The target was a HigA family addiction module antitoxin from the Terrabacteria group.

Target sequence: MHIAYRLAKEIHIPQSRISDILSGERGITADTAMRFAMYFGTTPQFWLNIQNQYDLDMLKVSGKIVNMSDIRPYNLMQG

Starting nanobody (numbered sequentially, not by an antibody scheme): DVQLVESGGGLVQPGGSLRLSCAASESISDDHPMAWYRQGPGEQRELVAVILTKSFIAYADSVKGRFTISRDNAKNMVYLLMSNLRPEDTAVYYCNRIPNNPWGQGTQVTVSS

Backbone model:
Amino acid sequence: MHIAYRLAKEIHIPQSRISDILSGERGITADTAMRFAMYFGTTPQFWLNIQNQYDLDMLKVSGKIVNMSDIRPYNLMQG
Amino acid sequence: DVQLVESGGGLVQPGGSLRLSCAASESISDDHPMAWYRQGPGEQRELVAVILTKSFIAYADSVKGRFTISRDNAKNMVYLLMSNLRPEDTAVYYCNRIPNNPWGQGTQVTVSS
Repeated sequence: MHIAYRLAKEIHIPQSRISDILSGERGITADTAMRFAMYFGTTPQFWLNIQNQYDLDMLKVSGKIVNMSDIRPYNLMQG
Repeated sequence: DVQLVESGGGLVQPGGSLRLSCAASESISDDHPMAWYRQGPGEQRELVAVILTKSFIAYADSVKGRFTISRDNAKNMVYLLMSNLRPEDTAVYYCNRIPNNPWGQGTQVTVSS
């Protein structure tokens, strides 16, 4: 029995959505985080923090942070 | 339902390590999410770590970087490797097969200086 099928039944979300989340094809939204939290006995932040960390990690791996090197902190800008 | 027997707990000093084991009475496979929960004195049981799939493993923020959940399906075993233990990790630790499985007796972990 597939995990996506069982989770879909238990938290009332379509199986395809859960499958996409577990494979990394779809992010964890606030609605999904709340449902996971109720089911697994966590805070919704447990799941949202996983998504946030993933997003930050993907940004770092992509090298896009180098493109942000010209952003000057507001408190260091010339008056 | 699967009978789960936790073991490997004990008394350990802060900074120490323990490996908890969970023996399942029936075959477990990658289609069965496995988790560790813990319950401290006067607290609600909380999720510590879960393997939803081979590529989706999640940890509570309080244990990230210190705890590692793993499974050995051939032996019907689940493990929790705990390192750099702190007094706040003191709890009874339970493994569980999600979604619908009775809780075992758990294994006590006590971190005391």

All structures and outcomes described here were computed, and none was measured in an experiment.

## Trial 1: four swaps in CDR2

Changing the binder's valine 50 to lysine, threonine 53 to serine, serine 55 to phenylalanine and tyrosine 59 to phenylalanine was predicted to weaken binding greatly relative to the starting design. Thr53 had rested against target Leu22, while Val50, Ser55 and Tyr59 had only grazed target Trp47, Leu22 and Phe46, respectively. The variant could not be placed reliably on the target. A charged lysine beside aromatic rings may have been costly, but no single swap could be blamed.

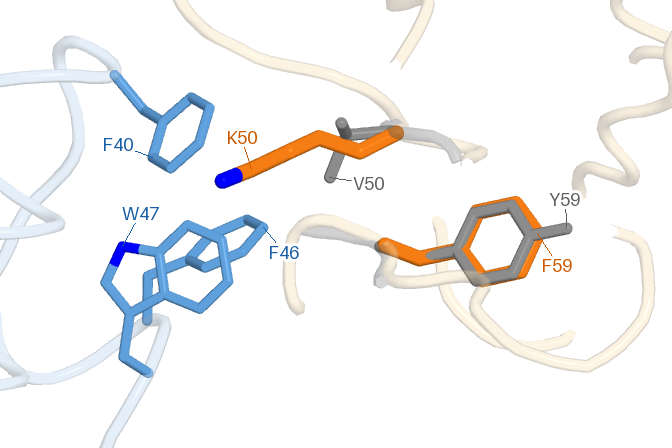
Valine 50 to lysine and tyrosine 59 to phenylalanine, overlaid on the earlier pose, with old side chains in gray, new ones in orange and target Phe40, Phe46 and Trp47 in blue. Throughout, dashed lines are the polar contacts of just the one model drawn; the text counts only contacts that most of the models share.

## Trial 2: position 100

Swapping asparagine 100 to glycine in CDR3 left predicted binding essentially unchanged. Neither residue kept a steady contact with the target, which may explain why the side chain was dispensable. Binder His32 gained a hydrogen bond to target Arg6 without evident benefit, and the swap was not kept.

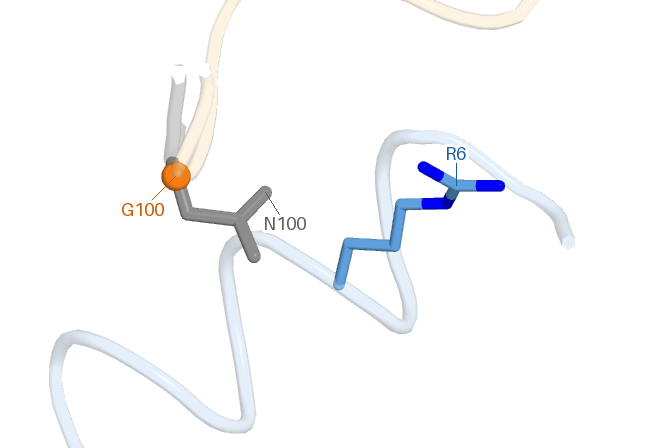
Asparagine 100 to glycine, shown with target Arg6.

## Trial 3: positions 31 and 56

Together, aspartate 31 to glutamate in CDR1 and phenylalanine 56 to tyrosine in CDR2 were expected to reduce affinity. Asp31 had touched target Met1, and Phe56 had lain against target Leu22. Although the swaps added only a methylene and a hydroxyl, the modelled complex became uncertain, leaving no dependable new contacts to explain the loss.

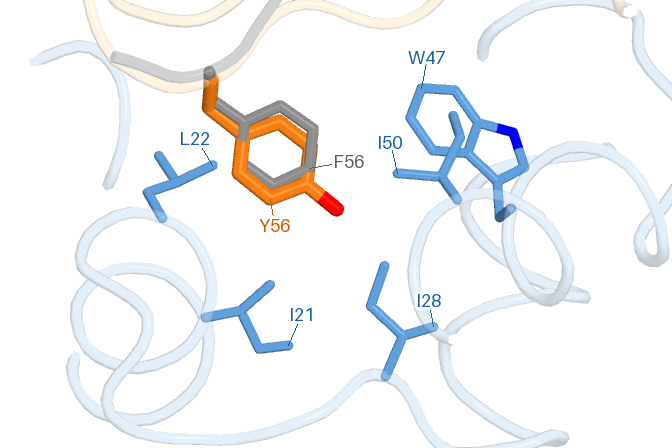
Phenylalanine 56 to tyrosine, with target Ile21, Leu22, Ile28, Trp47 and Ile50.

## Trial 4: position 33

With proline 33 to asparagine in CDR1, the design was expected to be a much weaker binder. The proline ring had made a nonpolar contact with target Ile3, and no convincing binding arrangement emerged with asparagine. In the starting design, that contact or proline's stiffening of the loop may have been important.

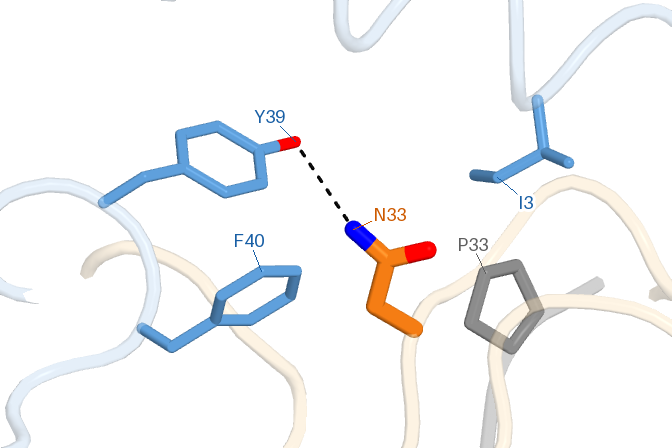
Proline 33 to asparagine, with target Ile3, Tyr39 and Phe40.

## Trial 5: positions 56 and 98

Pairing phenylalanine 56 to tyrosine with isoleucine 98 to methionine sharply reduced predicted binding. In CDR3, Ile98 had sat against the rings of target Tyr39 and Phe40, while Phe56 met target Leu22. The variant's position on the target was unclear. Flexible methionine may have fitted those rings less well than branched isoleucine, though the tyrosine, shared with trial 3, was also a suspect.

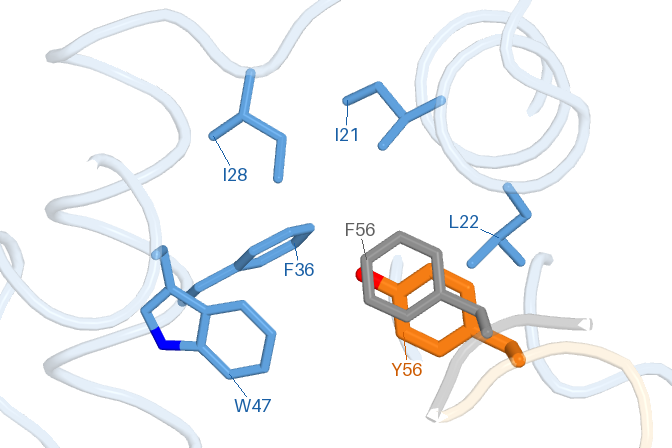
Phenylalanine 56 to tyrosine, with target Ile21, Leu22, Ile28, Phe36 and Trp47.

## Trial 6: positions 31 and 56

The swaps aspartate 31 to serine and phenylalanine 56 to methionine were predicted to weaken binding substantially. What replaced the old contacts with target Met1 and Leu22 could not be established. Methionine kept position 56 hydrophobic, so that property was apparently not enough, at least with residue 31 also shortened and uncharged.

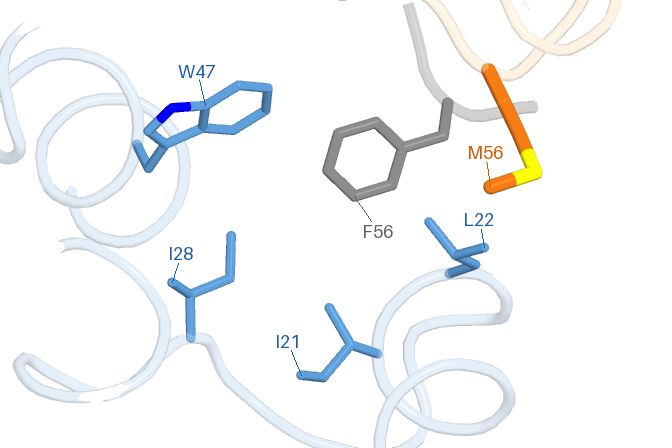
Phenylalanine 56 to methionine, overlaid on the earlier pose, with target Ile21, Leu22, Ile28 and Trp47.

## Trial 7: swaps in all three CDRs

This trial combined aspartate 31 to threonine, phenylalanine 56 to tryptophan, alanine 58 to leucine and isoleucine 98 to valine, and predicted binding was reduced. The original residues had touched target Met1, Leu22, the Phe46 and Ile50 pair, and the Tyr39 and Phe40 pair, respectively. No trustworthy complex was obtained. The larger side chains at 56 and 58 may have crowded the interface, but their effects could not be separated from the others.

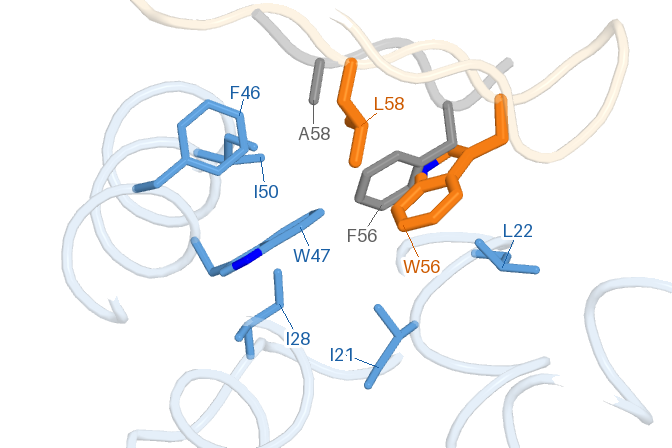
Phenylalanine 56 to tryptophan and alanine 58 to leucine, with target Ile21, Leu22, Ile28, Phe46, Trp47 and Ile50.

## Trial 8: position 56

The single swap phenylalanine 56 to arginine was expected to reduce affinity severely. It replaced the ring lying on target Leu22 with a long, charged side chain, and the binder no longer had a well-defined placement. Arginine seemed a poor substitute for that hydrophobic contact in the starting design, which was still the current lead.

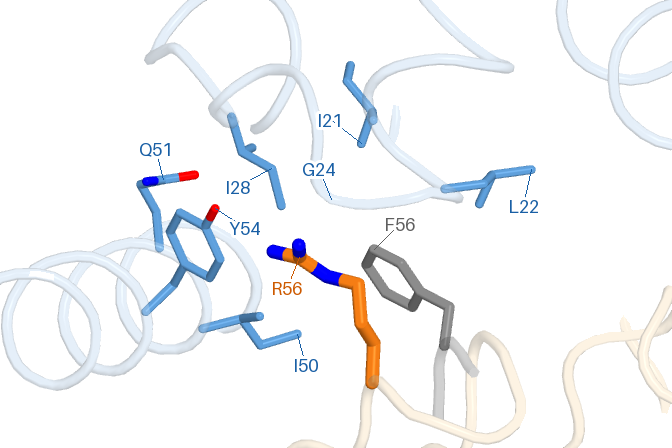
Phenylalanine 56 to arginine, with target Ile21, Leu22, Gly24, Ile28, Ile50, Gln51 and Tyr54.

## Trial 9: position 52

Trimming leucine 52 to valine in CDR2 made little difference to predicted binding. Like leucine, valine touched target Leu22 and Phe40, but it met Ile3 instead of Trp47. Elsewhere, binder Asp31 moved from target Met1 to His2, binder Val50 and Phe56 reached target Phe40 and Ile21, respectively, and binder Asp61 lost its hydrogen bond to target Asn49. These gains and losses may have balanced out, and the swap was not carried forward.

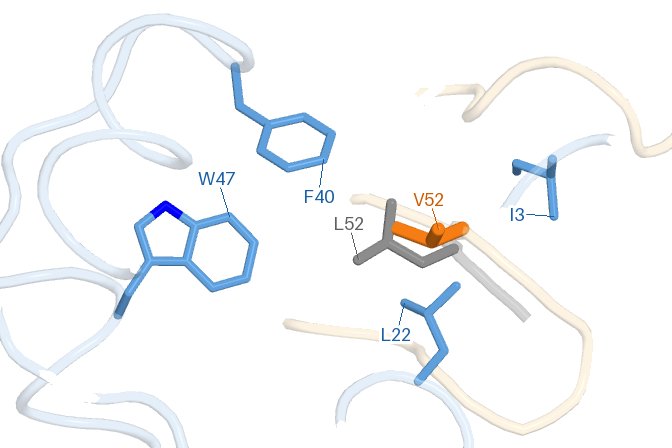
Leucine 52 to valine, with target Ile3, Leu22, Phe40 and Trp47.

## Trial 10: positions 33, 56, 98 and 99

Combining proline 33 to asparagine, phenylalanine 56 to arginine, isoleucine 98 to leucine and proline 99 to alanine was predicted to strengthen binding, and this variant became the current lead.

The binder shifted on the target. Where Phe56 had simply leaned on target Leu22, Arg56 hydrogen-bonded to the backbone of target Ile21 and Leu22 and lay against Ile50 and Tyr54. Arginine suits such a site because its tip can donate hydrogen bonds to carbonyls near a helix end while its long stem covers nonpolar surface. Binder residue 33 moved from target Ile3 to Leu22. Leu98 met target Ile3, Phe40 and Trp47 in place of Tyr39 and Phe40, and Ala99 met target Tyr39 and Phe40 in place of Arg6 and Tyr39.

Binder Leu47 and Val50 gained contacts with target Trp47 and Phe46, respectively, and binder Leu52 left target Leu22 for Ile50. Binder Asp31 parted from target Met1, and binder Tyr37 lost its hydrogen bond to the backbone of target Phe40. The swaps at 33 and 56 had each been very damaging alone, so their effects apparently depended on the accompanying swaps, perhaps through the shifted pose.

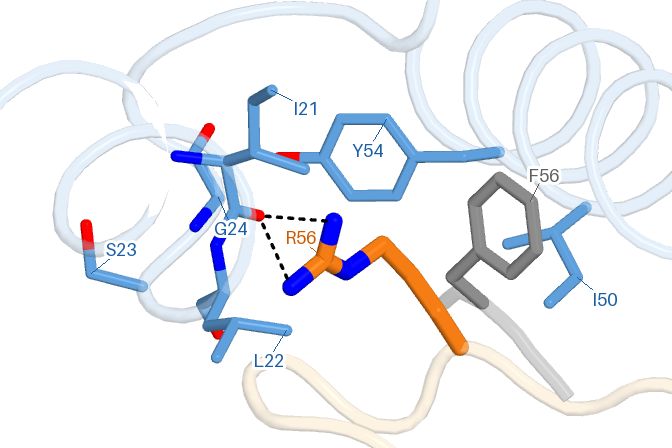
Phenylalanine 56 to arginine, with the old binder overlaid on the new pose and target Ile21, Leu22, Ser23, Gly24, Ile50 and Tyr54.

## Trial 11: positions 52 and 100

Changing leucine 52 to serine and asparagine 100 to proline left predicted binding far below that of the current lead. Leu52 had covered target Ile50 and Asn100 had touched target Arg6, but the variant's contacts were too uncertain to interpret. Small, polar serine may have given up useful hydrophobic packing, or proline may have bent CDR3 unfavorably.

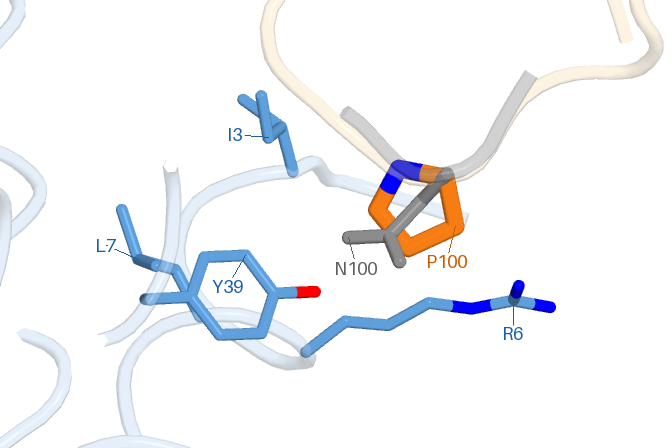
Asparagine 100 to proline, overlaid on the earlier pose, with target Ile3, Arg6, Leu7 and Tyr39.

## Trial 12: positions 53 and 56

A variant carrying threonine 53 to serine and arginine 56 to valine was expected to be a far weaker binder. In the current lead, Thr53 hydrogen-bonded to the target backbone at Leu22 and Ser23, and Arg56 did so at Ile21 and Leu22. The variant had no reliable fit. Valine's short, nonpolar side chain cannot make arginine's hydrogen bonds, which made it the likelier cause, although it was not tested alone.

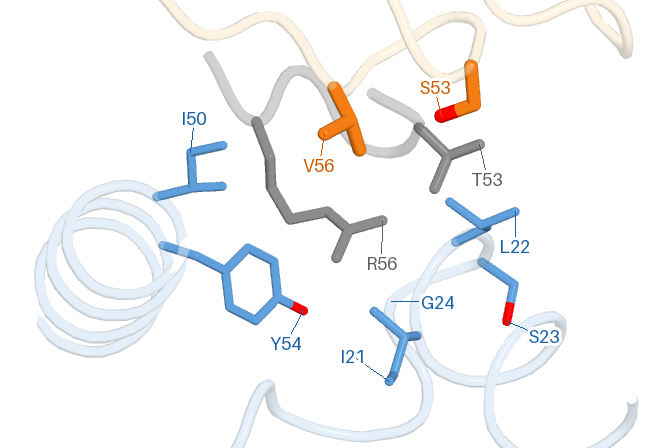
Arginine 56 to valine and threonine 53 to serine, with target Ile21, Leu22, Ser23, Gly24, Ile50 and Tyr54.

## Trial 13: positions 99 and 100

After swapping alanine 99 to leucine and asparagine 100 to arginine, expected affinity was about the same. Leu99 reached target Ile3, Ala4, Leu7 and Leu22, whereas alanine had met Tyr39 and Phe40. Arg100 only brushed target Ile3, in place of asparagine's contact with Arg6. Binder Asn33 and Leu98 lost their contacts with target Leu22 and Ile3, suggesting that the new leucine partly took over surface already in use. Neither swap was kept.

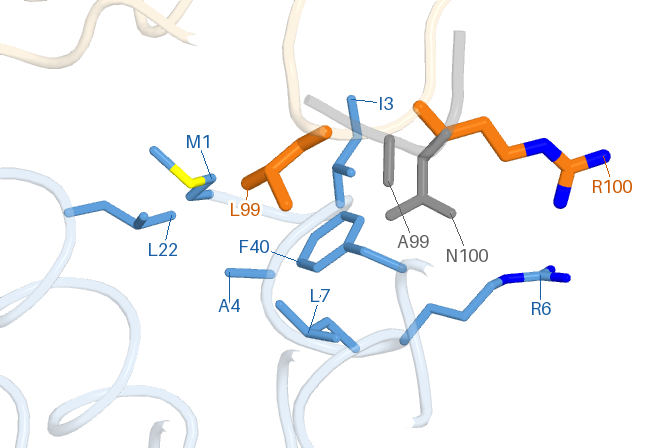
Alanine 99 to leucine and asparagine 100 to arginine, with target Met1, Ile3, Ala4, Arg6, Leu7, Leu22 and Phe40.

## Trial 14: positions 58 and 100

The swaps alanine 58 to glycine and asparagine 100 to glycine were expected to enhance affinity, and both entered the current lead. Ala58 had rested on target Phe46 and Ile50, and Asn100 on target Arg6, whereas the glycines only skimmed those residues. Meanwhile, binder Val50 gained a contact with target Trp47. Removing side chains may have let the neighboring surface settle closer. Glycine 100 had been neutral in trial 2, but that was before the pose shifted, so glycine 58 could not take sole credit.

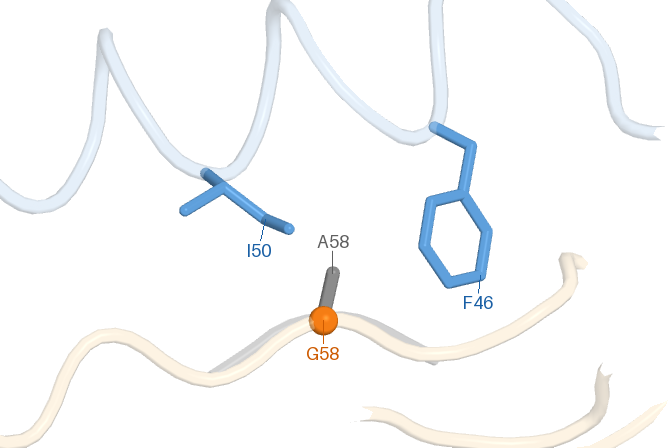
Alanine 58 to glycine, with target Phe46 and Ile50.

## Trial 15: swaps in CDR2 and CDR3

Together, threonine 53 to aspartate, isoleucine 57 to valine, tyrosine 59 to arginine and leucine 98 to valine were predicted to weaken binding greatly. Thr53 had hydrogen-bonded to the backbone of target Leu22 and Ser23, and Leu98 had lain on target Phe40. Ile57 and Tyr59 had made only glancing contact with target Ile50 and Phe46. The variant could not be positioned with confidence. A negative charge near backbone carbonyls and a shorter reach at 98 were both plausible causes.

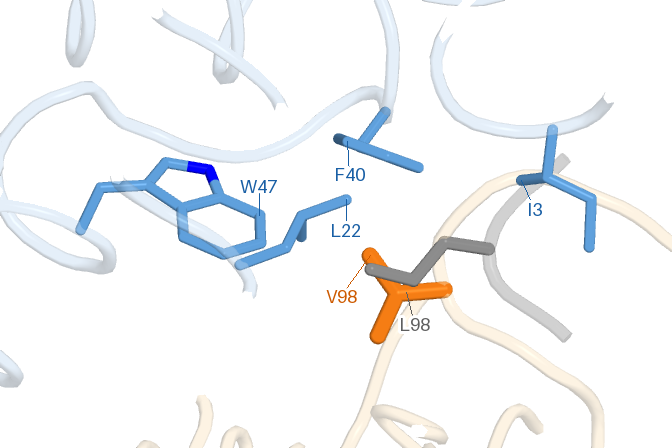
Leucine 98 to valine, with target Ile3, Leu22, Phe40 and Trp47.

## Trial 16: position 33

Reverting asparagine 33 to proline left predicted binding about where it was. Both residues touched target Leu22, and binder Leu98 picked up a contact with target Trp47. In contrast to trial 4, the choice between these residues seemed to matter little in the shifted pose. The current lead kept asparagine.

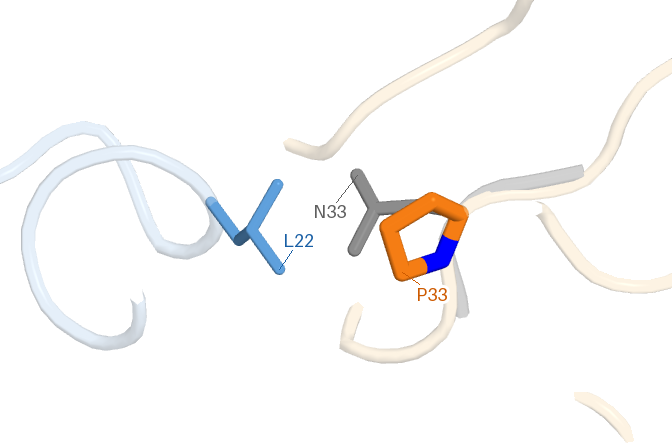
Asparagine 33 to proline, with target Leu22.

## Trial 17: position 101

With asparagine 101 to glycine in CDR3, predicted binding was improved, and the variant became the current lead. Neither residue steadily touched the target, so the effect was probably indirect. Binder Leu98 gained a contact with target Trp47, while binder Ala99 met target Phe40 and hydrogen-bonded through its own backbone to target Arg6. Binder Asn33 lost its contact with target Leu22. Glycine's backbone freedom may have helped the preceding residues seat themselves.

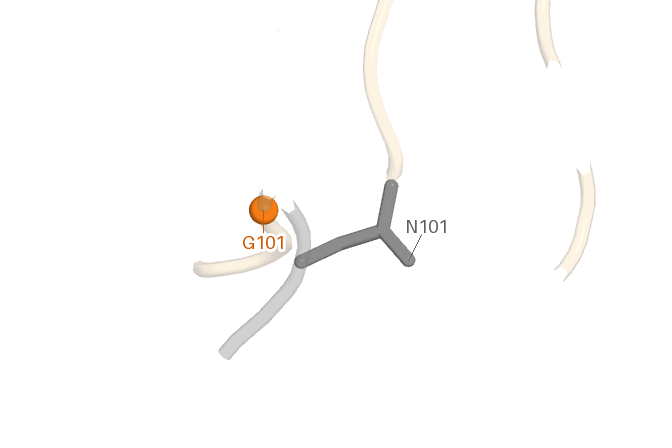
Asparagine 101 to glycine, with no target residue near enough to be drawn.

## Trial 18: positions 53, 57, 59 and 100

Changing threonine 53 to serine, isoleucine 57 to methionine, tyrosine 59 to phenylalanine and glycine 100 to threonine had no clear effect on expected affinity. Ser53 kept the hydrogen bond to the backbone of target Leu22 and still touched Ser23, but no longer hydrogen-bonded to it. Residues 57 and 59 remained marginal to target Ile50 and Phe46. Thr100 rested on target Ile3, which glycine had only grazed. Binder Leu98 also reached Ile3 as binder Arg97 left it, and binder Asn33 regained target Leu22. These exchanges seemed to cancel, and the swaps were not kept.

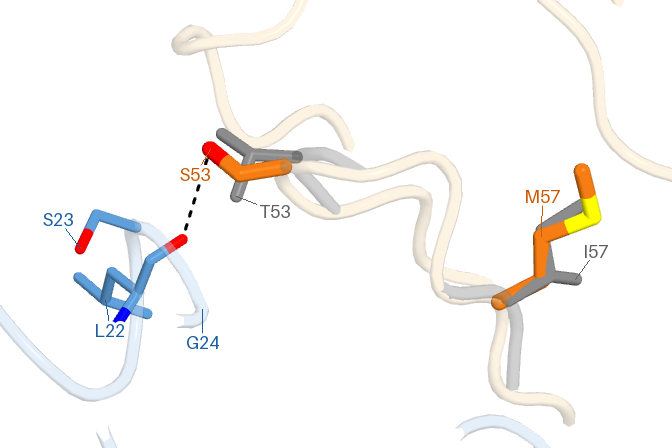
Threonine 53 to serine and isoleucine 57 to methionine, with target Leu22, Ser23 and Gly24.

## The best design

The design from trial 17 was the best overall and was expected to be a much stronger binder than the start. It carried proline 33 to asparagine, phenylalanine 56 to arginine, alanine 58 to glycine, isoleucine 98 to leucine, proline 99 to alanine, and asparagines 100 and 101 to glycine.

Final sequence: DVQLVESGGGLVQPGGSLRLSCAASESISDDHNMAWYRQGPGEQRELVAVILTKSRIGYADSVKGRFTISRDNAKNMVYLLMSNLRPEDTAVYYCNRLAGGPWGQGTQVTVSS

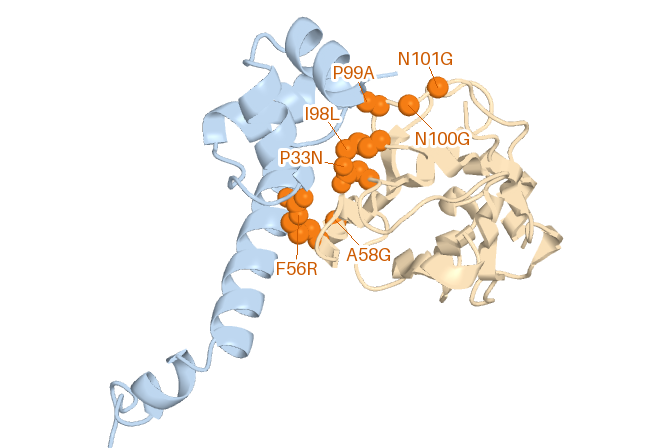
The whole final complex, with the target in pale blue, the binder in pale orange and side chains that differ from the start as orange spheres.

## What the target wanted from a binder

The predictions favored aliphatic side chains over the target's largely aromatic patch. Framework Leu47 of the binder covered target Phe40, Thr42, Phe46 and Trp47, and binder Val50 and Leu52 met target Phe46 and Ile50, respectively. In CDR3, Arg97 lay on target Ile3, Leu98 on target Phe40 and Trp47, and Ala99 on target Phe40, with its backbone hydrogen-bonded to target Arg6.

Beside that patch, they favored hydrogen-bond donors facing the target backbone from Ile21 to Ser23: arginine at binder position 56 and a small hydroxyl-bearing residue at 53. Binder Lys54 added a salt bridge to target Glu25, though it was never varied. Glycine was favored at binder position 101 and, as a pair, at 58 and 100, probably for room and flexibility.

In the shifted pose, predicted binding fell sharply for combinations that included serine at 52, aspartate at 53, valine at 56 or 98, or proline at 100, making these worth avoiding even though none was isolated. Extra bulk at 99 and 100 brought no predicted gain. Arginine 56 was strongly disfavored as a lone swap in the starting design, and was favored only when it arrived with the swaps at 33, 98 and 99.